Student: How does a nanobody grip a site where greasy side chains on strands lie beside loops rich in glycine and charged residues? The target is the tRNA-binding domain of methionine--tRNA ligase from Methanothrix thermoacetophila.

Target sequence: QFKALDLRVGTVLEAERIKGSDKLLRLIVDIGEKRQIVAGIAKMYKPEELVGRQVVVVANLEPVKIFGVESRGMLLAADINGDAVLLKPDKEVPAGCGIR

Starting nanobody: EVQLVESGGGLVQPGGSLRLSCAASGFNFDDYDMSWVRQAPGKGLEWVAVIGSKGGYFDYVDSVKGRFTISRDNAKKSLYLQMNSLRAEDTAVYYCARLDYRFFHNGLHAIDVRGQGTLVTVSS

Tutor: It has to cover nonpolar surface without burying polar groups that lack partners. Every structure and binding outcome here is computed, not measured. Residues are numbered sequentially along each chain, not by an antibody scheme, and each round is compared with the reference, the best design so far.

Student: What does the substitution H105V do in the binder's CDR3?

Tutor: It is predicted to be neutral. Histidine hydrogen-bonds to the backbone of target G73 and rests against M74, whereas valine meets target V38 and A39. Binder Y101 gains a backbone hydrogen bond with target G40, and binder F103 reaches target A84, so gains may offset losses. The start remains the reference.

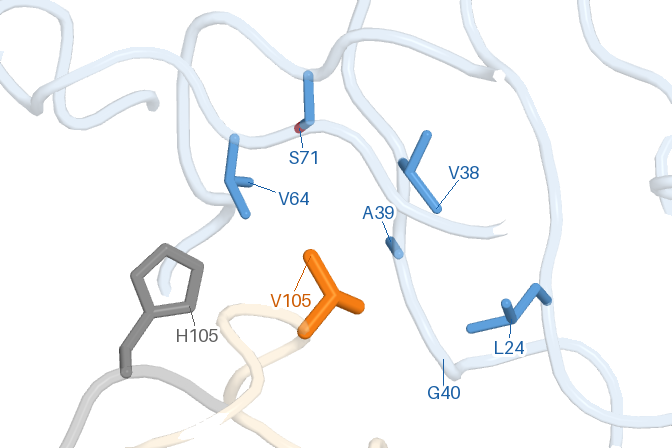
H105V near target V38, A39 and G40, with the old binder laid onto the new pose, the old side chain gray, the new one orange and target residues blue. The close-ups each come from a single predicted structure, whose polar contacts are dashed; the description keeps to bonds found in a majority of the models.

Student: And H105I+H109Q?

Tutor: Computed binding is about level, so neither is kept. Isoleucine trades the histidine's contacts for the target's nonpolar V38, V64 and I66, and the pose shifts. Position 109, also in CDR3, makes no lasting contact as either residue.

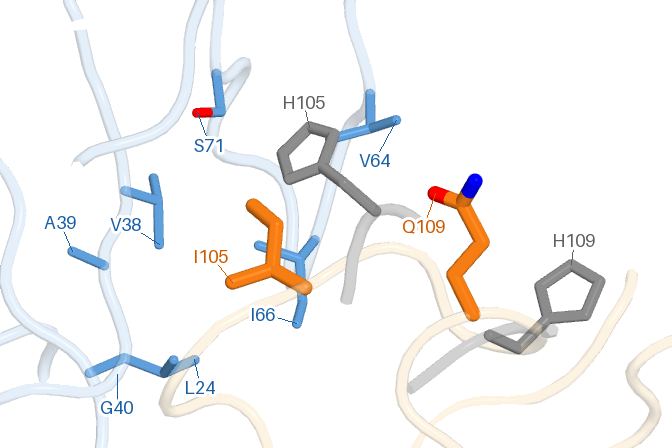
H105I+H109Q near target V38, V64 and I66, with the old binder laid onto the new pose.

Student: What about D31H+D59S, in CDR1 and CDR2?

Tutor: The prediction is essentially unchanged. Binder position 31 hydrogen-bonds to target K23 through its backbone, which histidine also supplies, and serine lies against target F67 as aspartate does. Neither negative charge appears essential here.

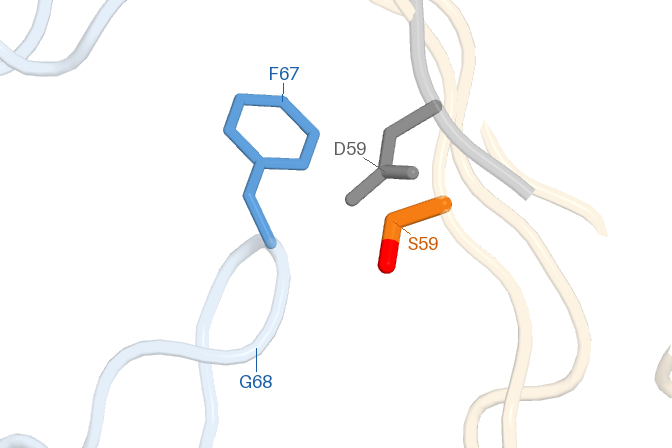
D59S beside target F67 and G68.

Student: How does G56L fare in CDR2?

Tutor: It comes out even in the prediction. Glycine only grazes target G20, and leucine finds no consistent partner, so the added bulk seems to have nothing to cover.

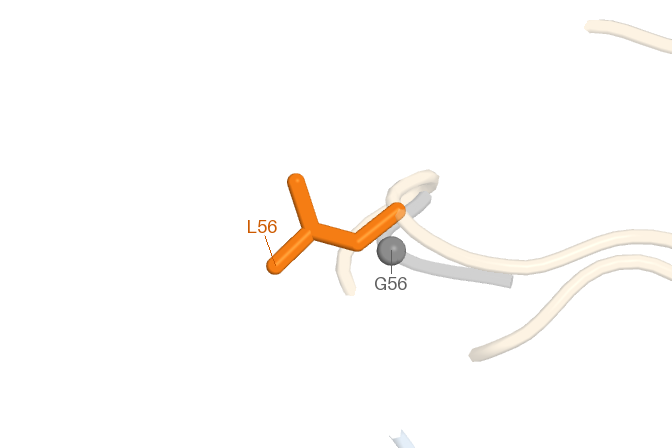
G56L, with the old binder laid onto the new pose and no target residue close enough to draw.

Student: What happens with Y57V+H105G?

Tutor: The pair is predicted to be neutral and is not kept. In CDR2, Y57 lies against target G20, S21 and F67 and hydrogen-bonds to S21. Valine loses all that, but binder F58 moves onto the same three residues, which may compensate. Glycine at 105 retains only glancing contacts.

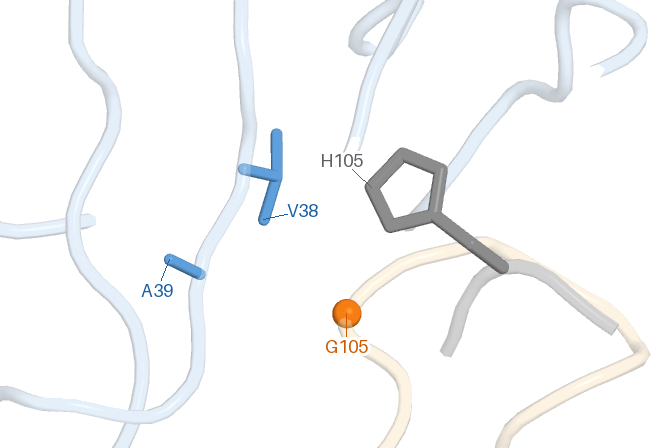
H105G near target V38 and A39, with the old binder laid onto the new pose.

Student: And N106P, in CDR3?

Tutor: It is expected to enhance affinity, and it becomes the reference. Asparagine has no stable contact, while proline sits against target V38 and I66. Binder Y101 gains the backbone bond with target G40, and binder F103 meets target G82 and A84. Proline's nonpolar ring plausibly suits those two strand residues and may also steady the loop.

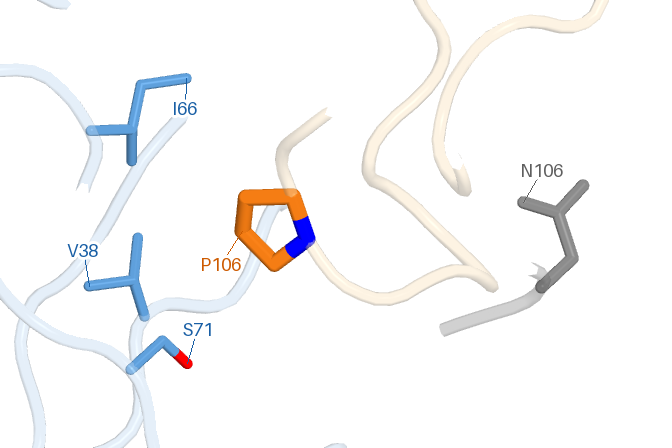
N106P near target V38, I66 and S71, with the old binder laid onto the new pose.

Student: From there, what does Y101T+P106M do?

Tutor: Computed binding goes down. In the reference, Y101 of CDR3 lies across target K23, L24 and I66, and P106 covers V38 and I66. The variant cannot be placed reliably, so its contacts are unknown. Losing either ring could be responsible.

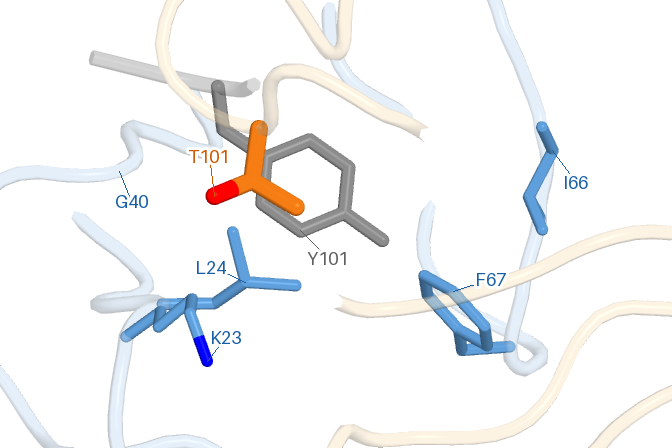
Y101T near target K23, L24, G40 and I66.

Student: How about R102S+H105V, both in CDR3?

Tutor: That comes out behind in the prediction. In this reference, binder R102 hydrogen-bonds to the backbone of target G82, while H105 nestles among target L61, V64 and M74 and bonds to S71 and G73. The shorter side chains may forfeit those bonds, though there is no dependable pose to confirm it.

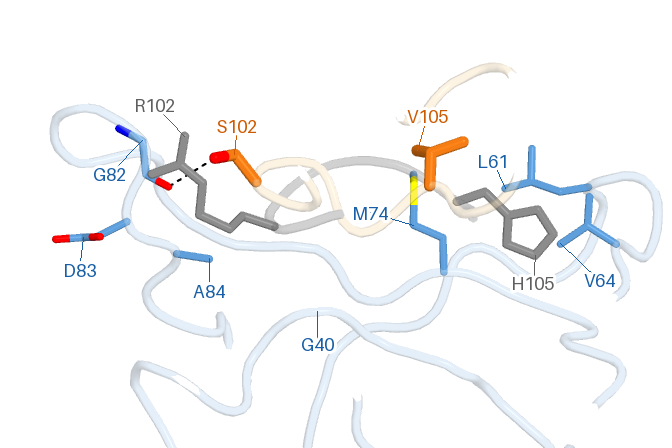
R102S+H105V near target L61, V64, M74 and G82.

Student: And Y101R+F104Y?

Tutor: It is predicted to be strongly deleterious. The binding geometry is uncertain, but arginine would replace an aromatic ring with a positive charge beside target K23. Binder F104 only brushes target M74, so I suspect position 101, although the pair cannot settle that.

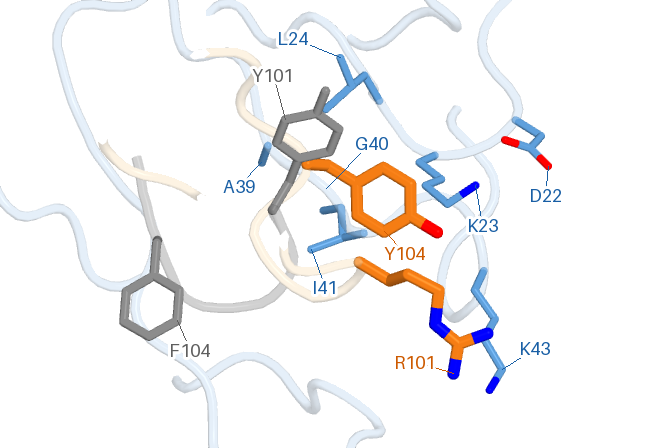
Y101R+F104Y near target D22, K23, L24 and G40, with the variant laid onto the earlier design's pose.

Student: What comes of R102G+H105Y?

Tutor: It is expected to reduce affinity. Glycine loses the bond to target G82, and tyrosine merely skims M74 in place of the histidine's network. Binder P106 also leaves target V38, and the bond from binder Y101 to target G40 disappears, suggesting a disturbance across CDR3.

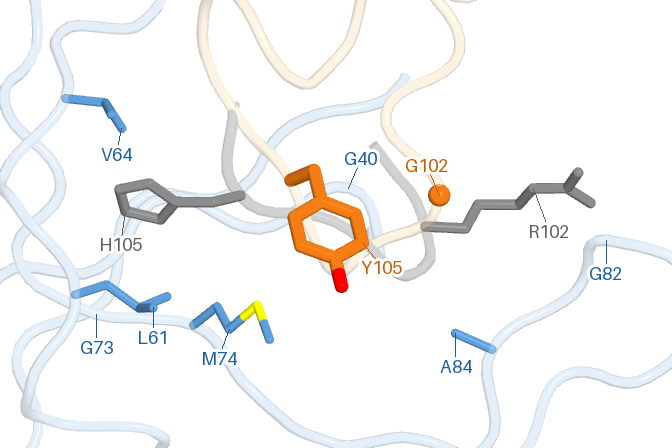
R102G+H105Y near target L61, G73, M74 and G82.

Student: What about Y57V+H105P?

Tutor: Computed binding goes up sharply, and both join N106P in the reference. Valine still meets target G20 and F67, and proline meets M74, but both positions give up hydrogen bonds, so the contacts do not explain the gain. Consecutive prolines might hold CDR3 in a favorable shape, yet neither substitution is tested alone.

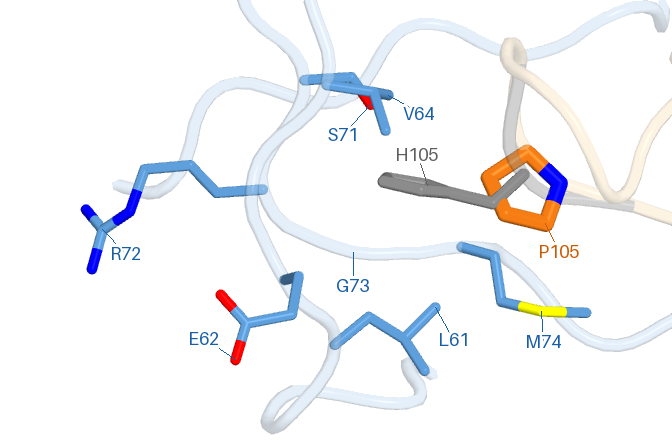
H105P near target L61, V64, S71 and M74.

Student: How does G52L+Y101S compare?

Tutor: It comes out far behind in the prediction, with no trustworthy placement. Serine is probably too small to span target K23, L24 and I66 as tyrosine does. Leucine may also crowd the spot where G52, in CDR2, lightly touches target F67.

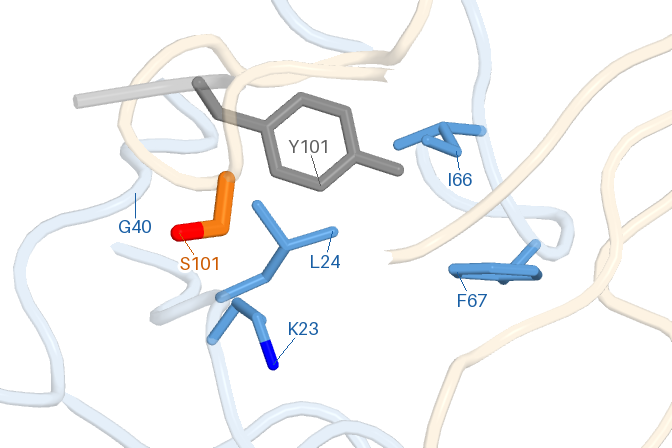
Y101S near target K23, L24 and I66, with the variant laid onto the earlier design's pose.

Student: And Y32M+D33N, in CDR1?

Tutor: The pair is expected to reduce affinity greatly. Binder Y32 has only a faint contact with target K23, and D33 sits near the like charge of target D22, so removing that charge might look helpful. These contacts do not account for the loss, and the variant's pose is unresolved.

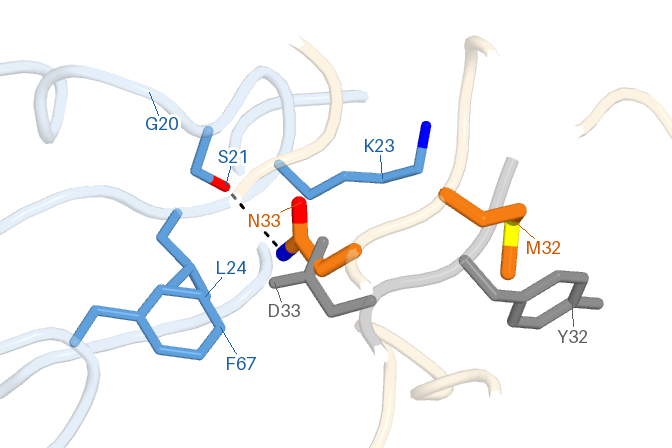
Y32M+D33N near target S21, K23 and L24.

Student: What does Y101W do alone?

Tutor: It is predicted to be deleterious. Tryptophan reaches the same target K23, L24 and I66, so no missing partner explains the result. Perhaps the larger ring fits less comfortably, or tyrosine's hydroxyl matters. Y101 stays.

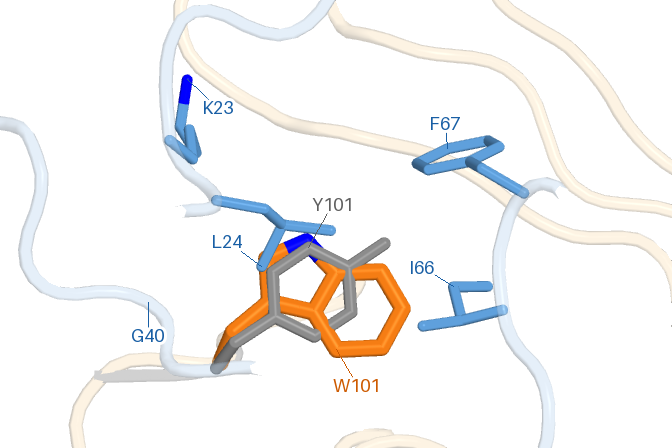
Y101W near target K23, L24 and I66.

Student: What about S53A+F58A, in CDR2?

Tutor: That is predicted to be beneficial, and both are carried forward. Position 53 exchanges a hydrogen bond to target D22 for a light touch on K23, and position 58 loses its marginal contact with target F67. Binder D33 gains a hydrogen bond to target S21. Smaller side chains may let the loops settle better, but the credit belongs to the pair.

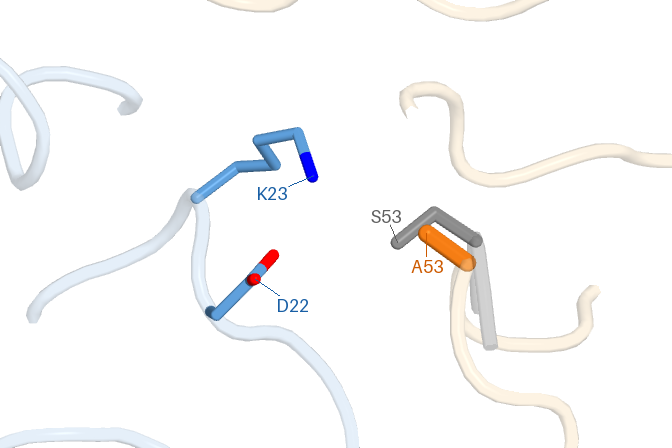
S53A beside target D22 and K23.

Student: And Y101W+P106F?

Tutor: Computed binding goes down steeply. Tryptophan keeps the tyrosine's partners, but position 106 moves from target V38, V64 and I66 to L61, V64 and M74. Binder V50, D59 and F103 each lose an interaction too, as though the extra bulk displaces the interface. Y101W is already unfavorable alone, so phenylalanine need not bear all the blame.

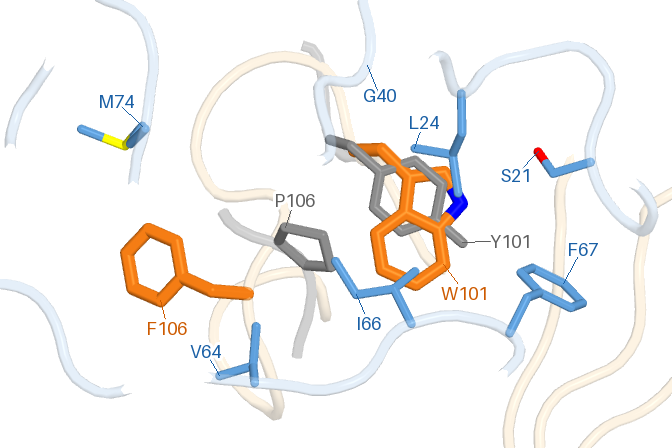
Y101W+P106F near target L24, V64, I66 and M74.

Student: Which design is best overall?

Tutor: The one carrying S53A+Y57V+F58A+H105P+N106P. It comes out far ahead of the start in the prediction, with a confidently modelled interface.

Its sequence: EVQLVESGGGLVQPGGSLRLSCAASGFNFDDYDMSWVRQAPGKGLEWVAVIGAKGGVADYVDSVKGRFTISRDNAKKSLYLQMNSLRAEDTAVYYCARLDYRFFPPGLHAIDVRGQGTLVTVSS

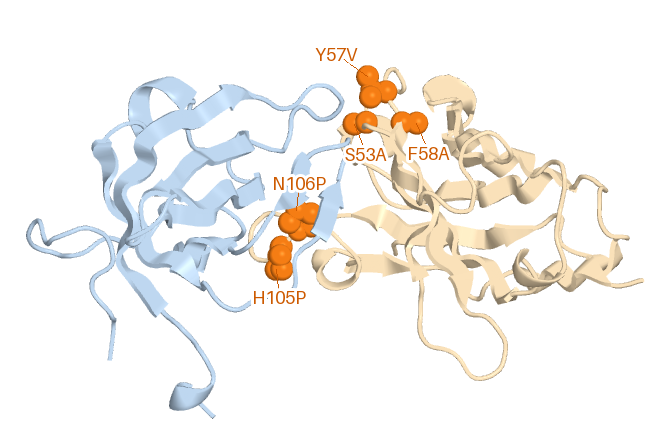
The whole final complex, with the target pale blue, the binder pale orange and side chains that differ from the start as orange spheres.

Student: So what does this target want from a binder?

Tutor: The predictions favor compact nonpolar side chains in CDR3, with P106 against target V38, V64 and I66, and P105 against L61 and M74. Of the retained substitutions, only N106P is shown to help by itself. They also favor tyrosine at binder position 101, across target K23, L24 and I66. Beside it, R102 bonds to the backbone of target G82, and F103 covers target A77, D79, G82 and A84.

In CDR2, binder V50, V57 and D59 gather around target F67, with alanines favored as a pair at 53 and 58. Hydrogen bonds serve the target's loops: binder D59 to the backbone of F67 and G68, binder D33 to S21, and the backbone of binder D31 to K23.

The predictions argue against replacing Y101, even with tryptophan. On the weaker evidence of paired substitutions, they also discourage bulk at 106, shortening R102, and changing Y32 and D33 together.